The target is a tetratricopeptide repeat protein from Streptomyces.

Target sequence: MIHAKLGDLTAAEEHLHLALDIHGLDRKRTRAIVLADLGHVQLKRGNSETALATWREFLDCADGVQSVRINDGLTNIAARVTSMPDSRAAAELGERIAARA

Starting nanobody, numbered sequentially along the chain: QVQLVESGGGLVQAGGSLRLSCAASGSTSSIDARGWYRQAPGKQRDFLAVIWSNGFKVYADSVKGRFTISRDNAKNTAYLQMNSLKVEDTAVYYCAANNFRGGGRRYWGQGTQVTVSS

All structures and effects here are computed rather than measured, with each effect drawn from a comparison of predicted interfaces.

Predicted binding strength for the p.Arg106Tyr variant is far lower than for the parent sequence. In the binder's CDR3, Arg106 hydrogen-bonds to the backbone of target Thr82 and Met84, rests against Ser83 and forms a salt bridge with Asp86. Tyrosine lacks the charge and multiple hydrogen-bond donors that suit this helix end, and the variant cannot be placed reliably.

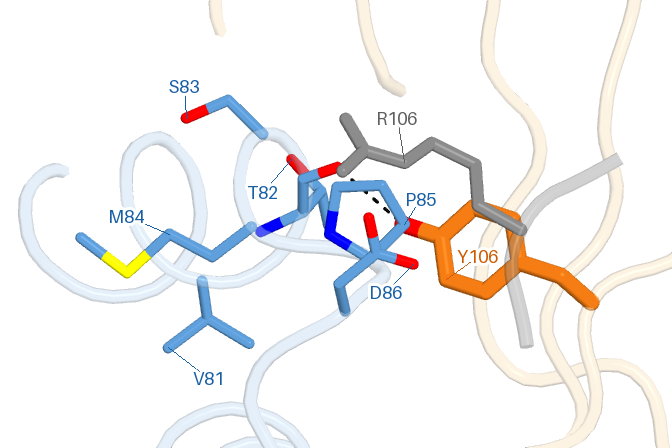
Swap p.Arg106Tyr beside target Thr82, Met84 and Asp86, with the old side chain gray, the new one orange and target residues blue. Here and below, any dashes link polar atoms that lie close in one sampled model; the description keeps to bonds found in a majority of the models.

Here is the prediction for p.Gly103Asp: binding is down. This CDR3 glycine only grazes target Ala91, and aspartate finds no lasting partner. The pose shifts, costing binder Tyr37 and Val50 their packing and bringing binder Asp32 near the like charge of target Glu95. New contacts with target Ala98 apparently do not compensate.

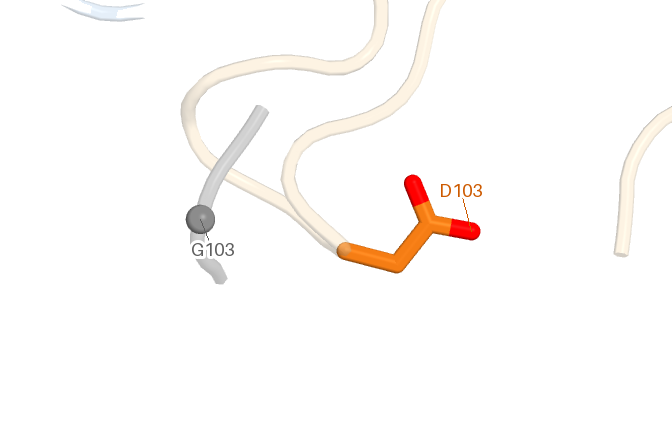
Swap p.Gly103Asp, with the old binder laid onto the new pose and no target residue close enough to draw.

Should p.Phe56Leu be made, recognition of the target is expected to improve. In CDR2, Phe56 lies against target Leu74 and Ile97, whereas leucine only brushes Thr75 and Ala78. Binder Val50 also loses target Ala79, so the contacts do not explain the gain. The parent sequence now carries Leu56.

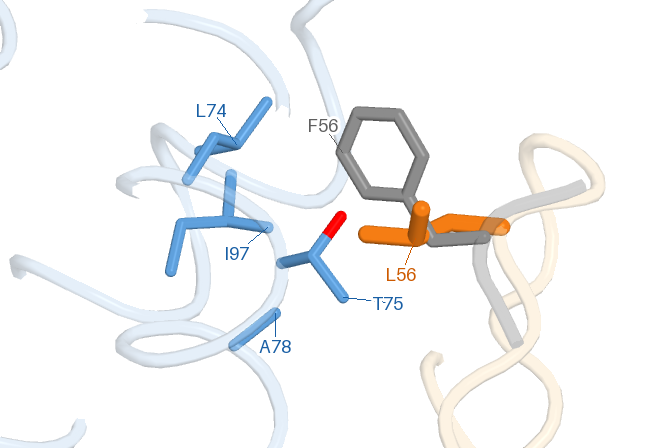
Swap p.Phe56Leu near target Leu74, Thr75, Ala78 and Ile97.

If this updated binder is edited by p.Arg106Tyr, it is predicted to bind much less strongly. Here Arg106 hydrogen-bonds to the backbone of target Thr82 and Ser83, and tyrosine again leaves no dependable pose. This parent shows no salt bridge to target Asp86, suggesting that arginine's backbone bonds matter in their own right.

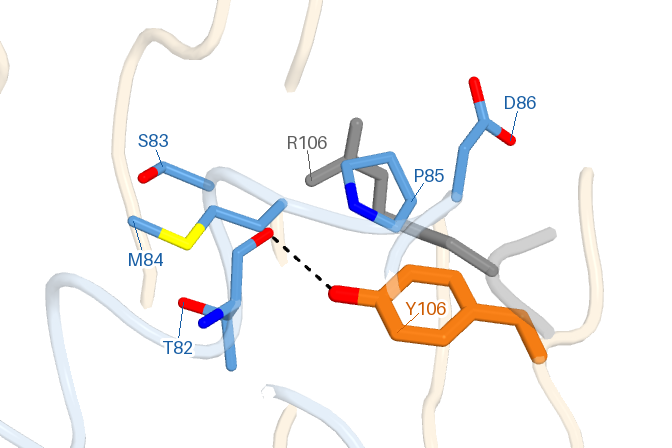
Swap p.Arg106Tyr near target Thr82, Ser83 and Asp86.

Modelled binding strength for the p.Trp52Tyr variant seems about level with the parent sequence. In CDR2, Trp52 spans two target helices, covering Ala78, Val81, Thr82, Gly94, Ile97 and Ala98. Tyrosine gives up Val81 and Gly94, and binder Phe100 loses target Thr82, but a new hydrogen bond to the Ala78 backbone may offset this. Trp52 stays.

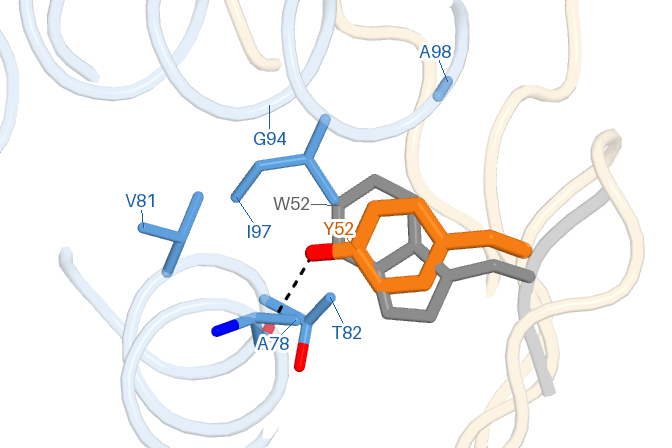
Swap p.Trp52Tyr among target Ala78, Val81, Thr82, Gly94, Ile97 and Ala98.

Here is the computed call for p.Trp52Leu, p.Asn98Ser and p.Arg106Tyr together: binding is sharply down. The swaps remove the binder's broad CDR2 ring, shorten the CDR3 side chain that bonds to the target's Thr82 backbone, and replace the arginine. No credible complex emerges. Since p.Arg106Tyr does this alone, the other two swaps cannot be judged.

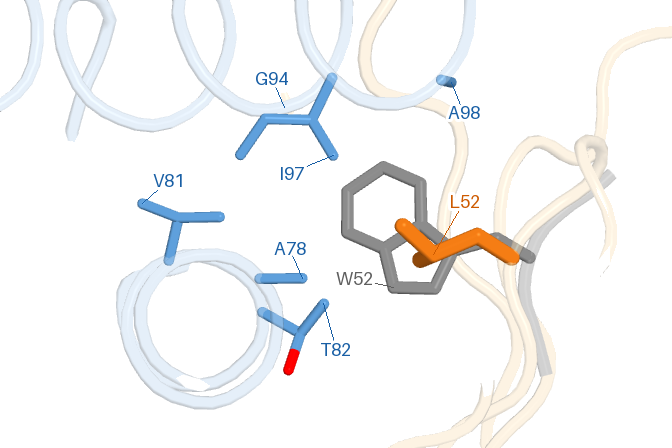
Swap p.Trp52Leu facing target Ala78, Thr82, Ile97 and Ala98.

Should p.Asp32Asn, p.Asn98Arg and p.Gly102Pro be made, predicted recognition deteriorates severely. Binder Arg98 keeps the bond to the target's Thr82 backbone and adds Met84 and a salt bridge with Asp86. However, residue 32 in CDR1 loosens from target Ala98, binder Phe100 and Arg101 lose target Glu95, and Arg106 loses a backbone bond. Pro102 makes no stable contact. Arg98 might compete with Arg106, or proline might distort CDR3; the causes are not separable.

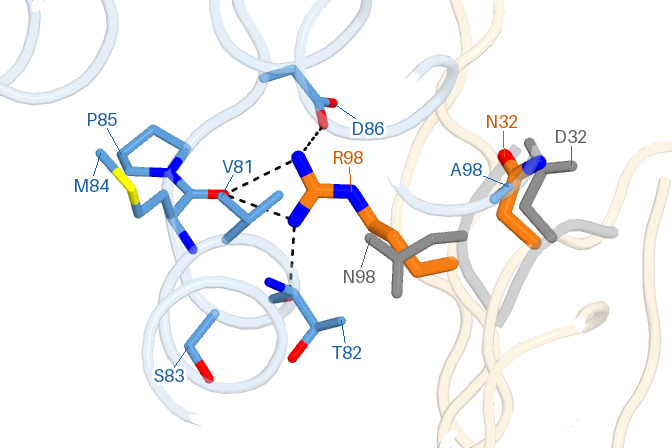
Swaps p.Asn98Arg and p.Asp32Asn with target Thr82, Met84, Asp86 and Ala98.

If the binder is edited by p.Asn98Phe, it is expected to bind far less strongly. Binder Asn98 both touches target Thr82 and hydrogen-bonds to its backbone. A phenyl ring is bulkier and cannot supply that bond, which may be why this variant has no trustworthy pose.

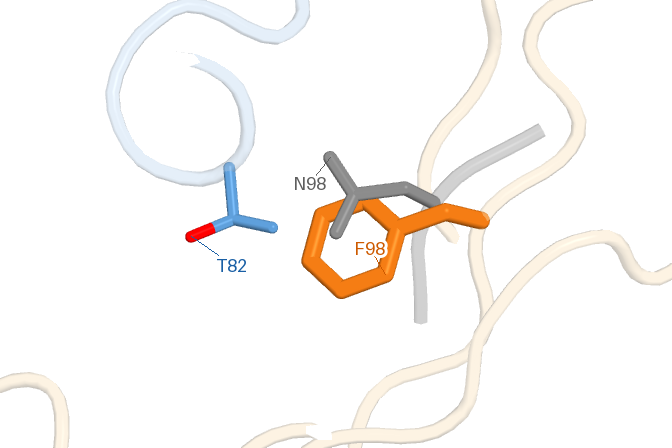
Swap p.Asn98Phe beside target Thr82.

Predicted binding strength for the p.Ser53Leu variant is lower than for the parent sequence. In CDR2, Ser53 lightly touches target Ala98, while leucine holds no consistent contact. The larger hydrophobe gains nothing, though the contacts say little about why it costs.

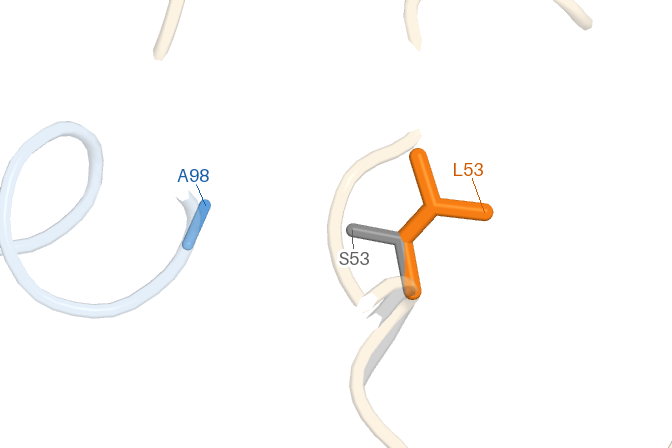
Swap p.Ser53Leu near target Ala98.

Here is the prediction for p.Phe100Gly: binding is steeply down. The binder's CDR3 ring lies across target Thr82, Ala91, Gly94 and Glu95, where small residues leave room for a flat side chain. Glycine removes that cover and probably loosens the loop, and the docking becomes uncertain.

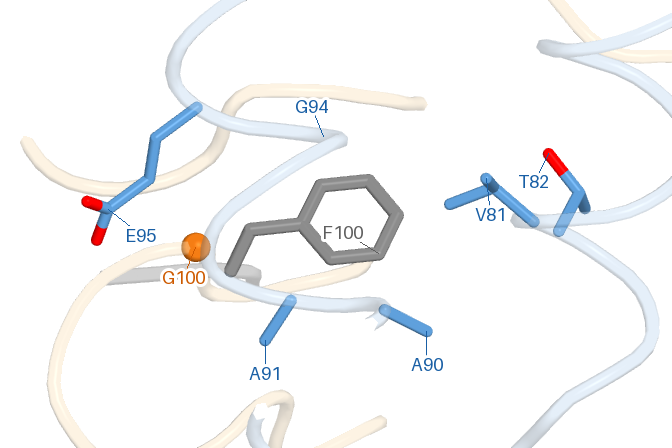
Swap p.Phe100Gly opposite target Thr82, Ala91, Gly94 and Glu95.

Should p.Val58Ala be made, modelled recognition improves. In CDR2, Val58 presses on target Thr75 and Ala79. Alanine touches them only faintly, but binder Val50 regains its contact with target Ala79. A smaller side chain may let this helix settle closer. Ala58 joins Leu56 in the parent sequence.

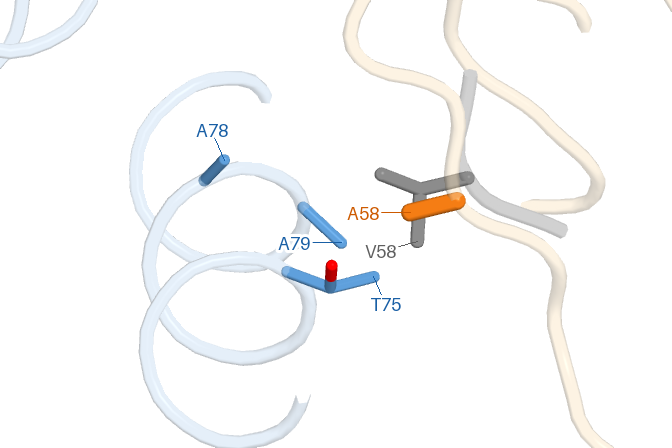
Swap p.Val58Ala beside target Thr75, Ala78 and Ala79.

If the binder is edited by p.Trp52Phe, p.Ala58Val and p.Asn99Asp, it is predicted to bind less strongly. Phe52 loses target Val81 and Gly94, as tyrosine did, but has no hydroxyl to bond with Ala78. Val58 meets target Thr75, binder Val50 moves from target Ala79 to Thr82, and CDR3 residue 99 remains unengaged. Reversing the favorable swap at 58 plausibly contributes, but nothing is isolated here.

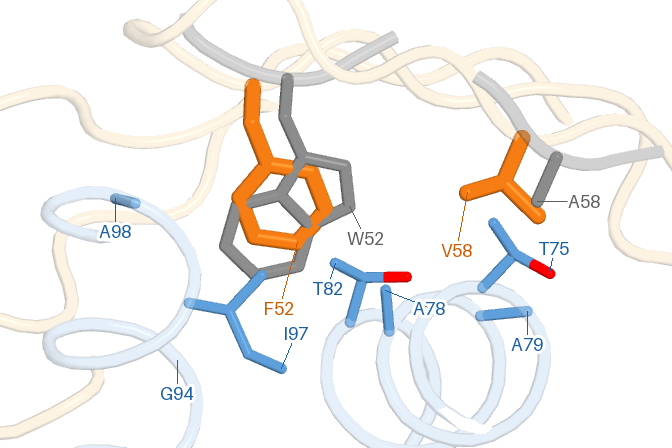
Swaps p.Trp52Phe and p.Ala58Val near target Thr75, Ala78, Thr82 and Ile97.

Computed binding strength for the variant with p.Val50Arg, p.Gly104Asp and p.Arg105Asn is far below that of the parent sequence. In CDR2, Val50 sits against target Ala79, an awkward spot for a long, charged side chain. The CDR3 swaps make the loop more negative near target Asp86, which both original residues graze. Either crowding or repulsion could explain why no reliable pose is found.

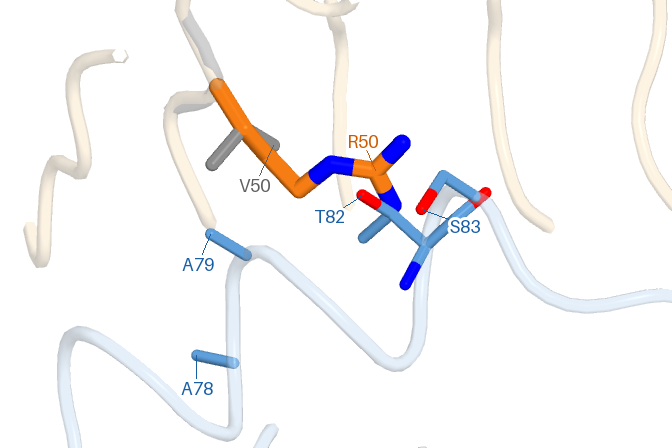
Swap p.Val50Arg near target Ala79 and Thr82, with the variant laid onto the earlier design's pose.

Here is the computed call for p.Arg106Tyr in the parent containing Ala58: binding is sharply down. This time a pose is available, with tyrosine against target Pro85 and the arginine's bonds to the Thr82 and Ser83 backbone gone. Packing also rearranges around binder Tyr37, Phe47, Val50 and Trp52. Ring contact appears a poor substitute for those hydrogen bonds.

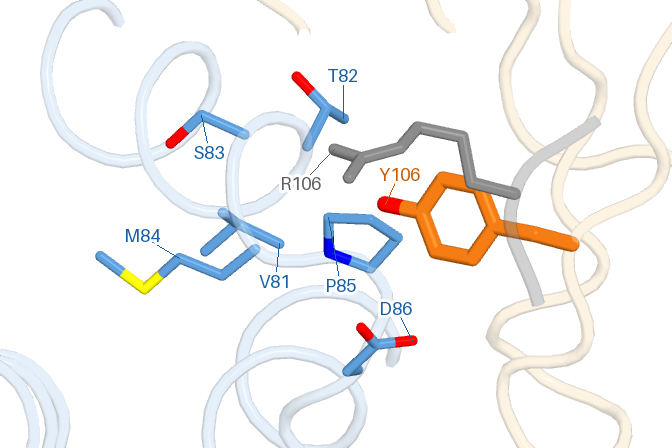
Swap p.Arg106Tyr beside target Thr82, Ser83 and Pro85.

Should p.Val50Pro, p.Leu56Phe and p.Ala58Glu be made, recognition is expected to deteriorate. Pro50 meets target Ala79 and Thr82, and Glu58 meets Ala79. Leu56 rests on target Leu74 in this parent, and phenylalanine adds Thr75 and Ile97. However, binder Phe47 leaves target Ala79, and Trp52 trades its packing on target Val81 and Thr82 for a hydrogen bond to Thr82. Added bulk in CDR2 may unseat these neighbors, though no single swap can be blamed.

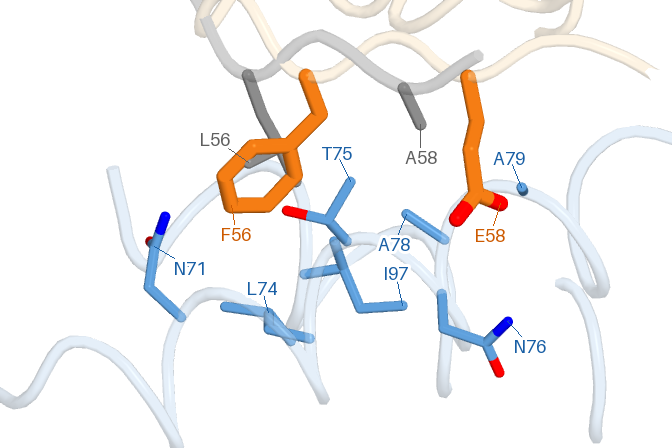
Swaps p.Leu56Phe and p.Ala58Glu near target Leu74, Thr75, Ala79 and Ile97.

If the binder is edited by p.Ser53Met, p.Asn54Ser and p.Phe100Gly, it is predicted to bind much less strongly. Ser53 only skims target Ala98, but its CDR2 neighbor Asn54 hydrogen-bonds to the backbone of target Ile97 and Arg100, which serine may be too short to reach. The variant has no convincing placement. Losing binder Phe100 already had that effect alone, so the cost of the CDR2 swaps is unknown.

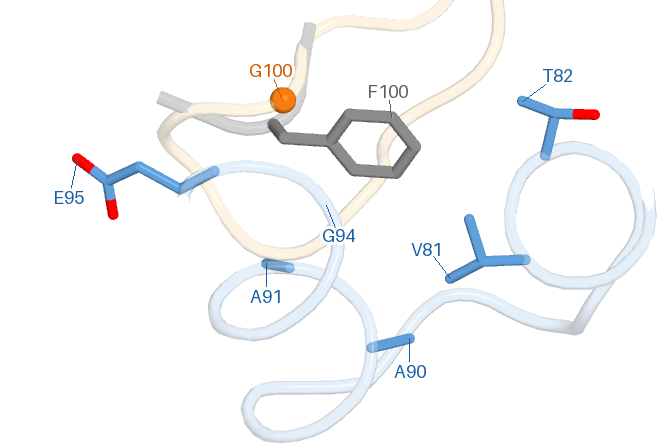
Swap p.Phe100Gly near target Thr82, Ala91, Gly94 and Glu95, with the variant laid onto the earlier design's pose.

Modelled binding strength for the p.Asn98Phe variant, now built on Ala58, is lower than for the parent sequence. The penalty is milder than before, and the ring settles against target Thr82. Binder Tyr37 gains a hydrogen bond to Thr82, and Arg106 forms a salt bridge with target Asp86. These apparently fail to repay the loss of bonds from binder residues 98 and 106 to the Thr82 backbone, along with some Tyr37 and Phe100 packing.

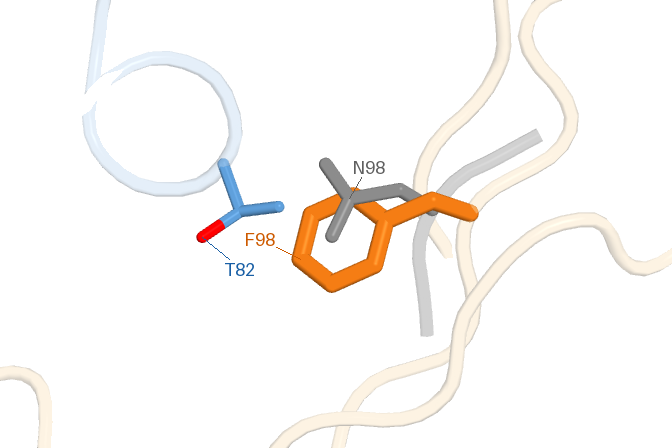
Swap p.Asn98Phe with target Thr82.

Here is the prediction for p.Arg106Asn: binding is down. Asparagine only brushes target Met84 and Asp86, the backbone bonds to Thr82 and Ser83 disappear, and binder Trp52 loses target Val81. A polar side chain costs less than tyrosine, but arginine's reach and charge seem to matter too.

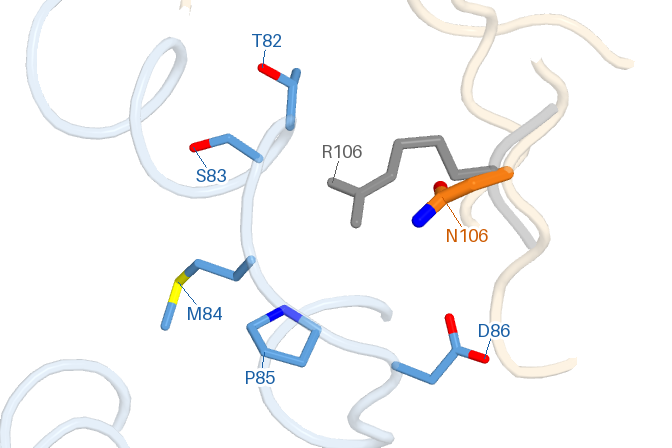
Swap p.Arg106Asn near target Thr82, Ser83, Met84 and Asp86.

Should p.Trp52Tyr, p.Lys57Ile and p.Asn98Phe be made, predicted recognition improves. Tyr52 bonds to the target's Ala78 backbone while covering Ala78, Thr82, Ile97 and Ala98. Phe98 rests on target Thr82, and CDR2 residue 57 only grazes Thr75 before and after. Binder Tyr37 gains a bond to target Thr82, Asn54 packs against target Ala98, and Arg106 pairs with Asp86, although Tyr37, Val50 and Phe100 each lose a packing contact.

On their own, p.Trp52Tyr was neutral in an earlier parent and p.Asn98Phe was unfavorable, while p.Lys57Ile was never tested alone. The smaller ring at 52 may make room for Phe98, but the gain belongs to the combination. All three swaps are kept.

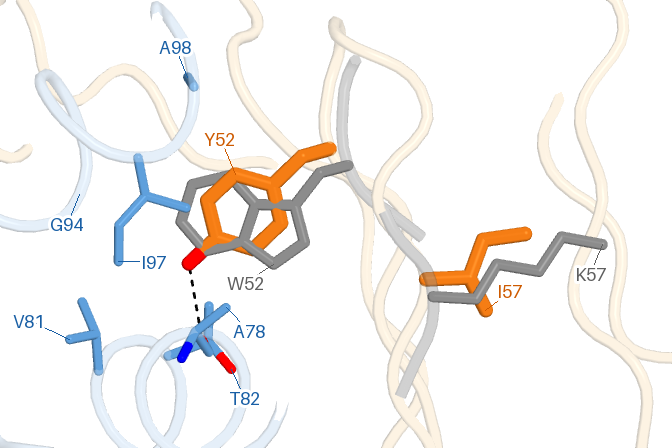
Swaps p.Trp52Tyr and p.Lys57Ile, with target Ala78, Thr82, Ile97 and Ala98.

The best design overall carries p.Trp52Tyr, p.Phe56Leu, p.Lys57Ile, p.Val58Ala and p.Asn98Phe. It has a confidently modelled interface and is predicted to bind far better than the starting nanobody.

Final sequence: QVQLVESGGGLVQAGGSLRLSCAASGSTSSIDARGWYRQAPGKQRDFLAVIYSNGLIAYADSVKGRFTISRDNAKNTAYLQMNSLKVEDTAVYYCAAFNFRGGGRRYWGQGTQVTVSS

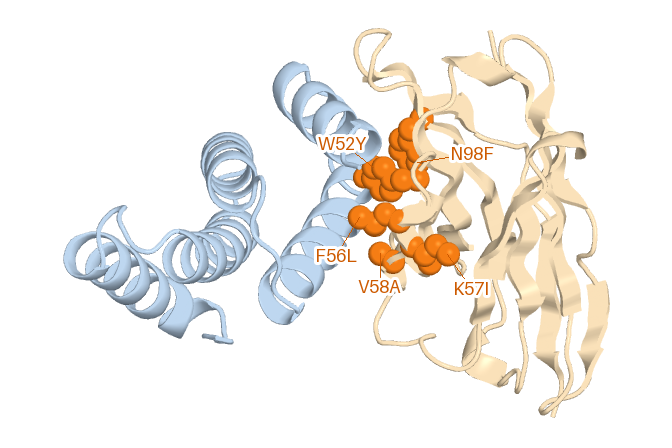
The whole final complex, with the target pale blue, the binder pale orange and the side chains that differ from the start as orange spheres.

The predictions favor a binder that lays aromatic rings across the target's two helices, around Ala78, Thr82, Gly94 and Ile97. Binder position 100 suits phenylalanine, and position 52 suits tryptophan or a tyrosine that bonds to the target's Ala78 backbone. Near target Leu74, Thr75 and Ala79, smaller nonpolar side chains fare better, with leucine at binder position 56 and alanine at 58, alongside framework Phe47.

Polar contacts hold the helix ends. Binder Arg106 is favored for reaching the backbone from target Thr82 to Met84 and the charge of Asp86. Binder Asn54 bonds to the backbone around target Ile97, and framework Tyr37 bonds to Thr82, although neither was tested alone. Binder position 98 prefers asparagine as a single choice, with phenylalanine favored only in the company of Tyr52 and Ile57.

In the binder, the predictions argue against tyrosine or asparagine at 106, glycine at 100, leucine at 53 and aspartate at 103. Combinations that put charge at 50 or 58, or acid into CDR3, also fare poorly, though the individual costs are unresolved. Extra contacts alone are a poor guide on this surface, where both favorable single swaps make a side chain smaller.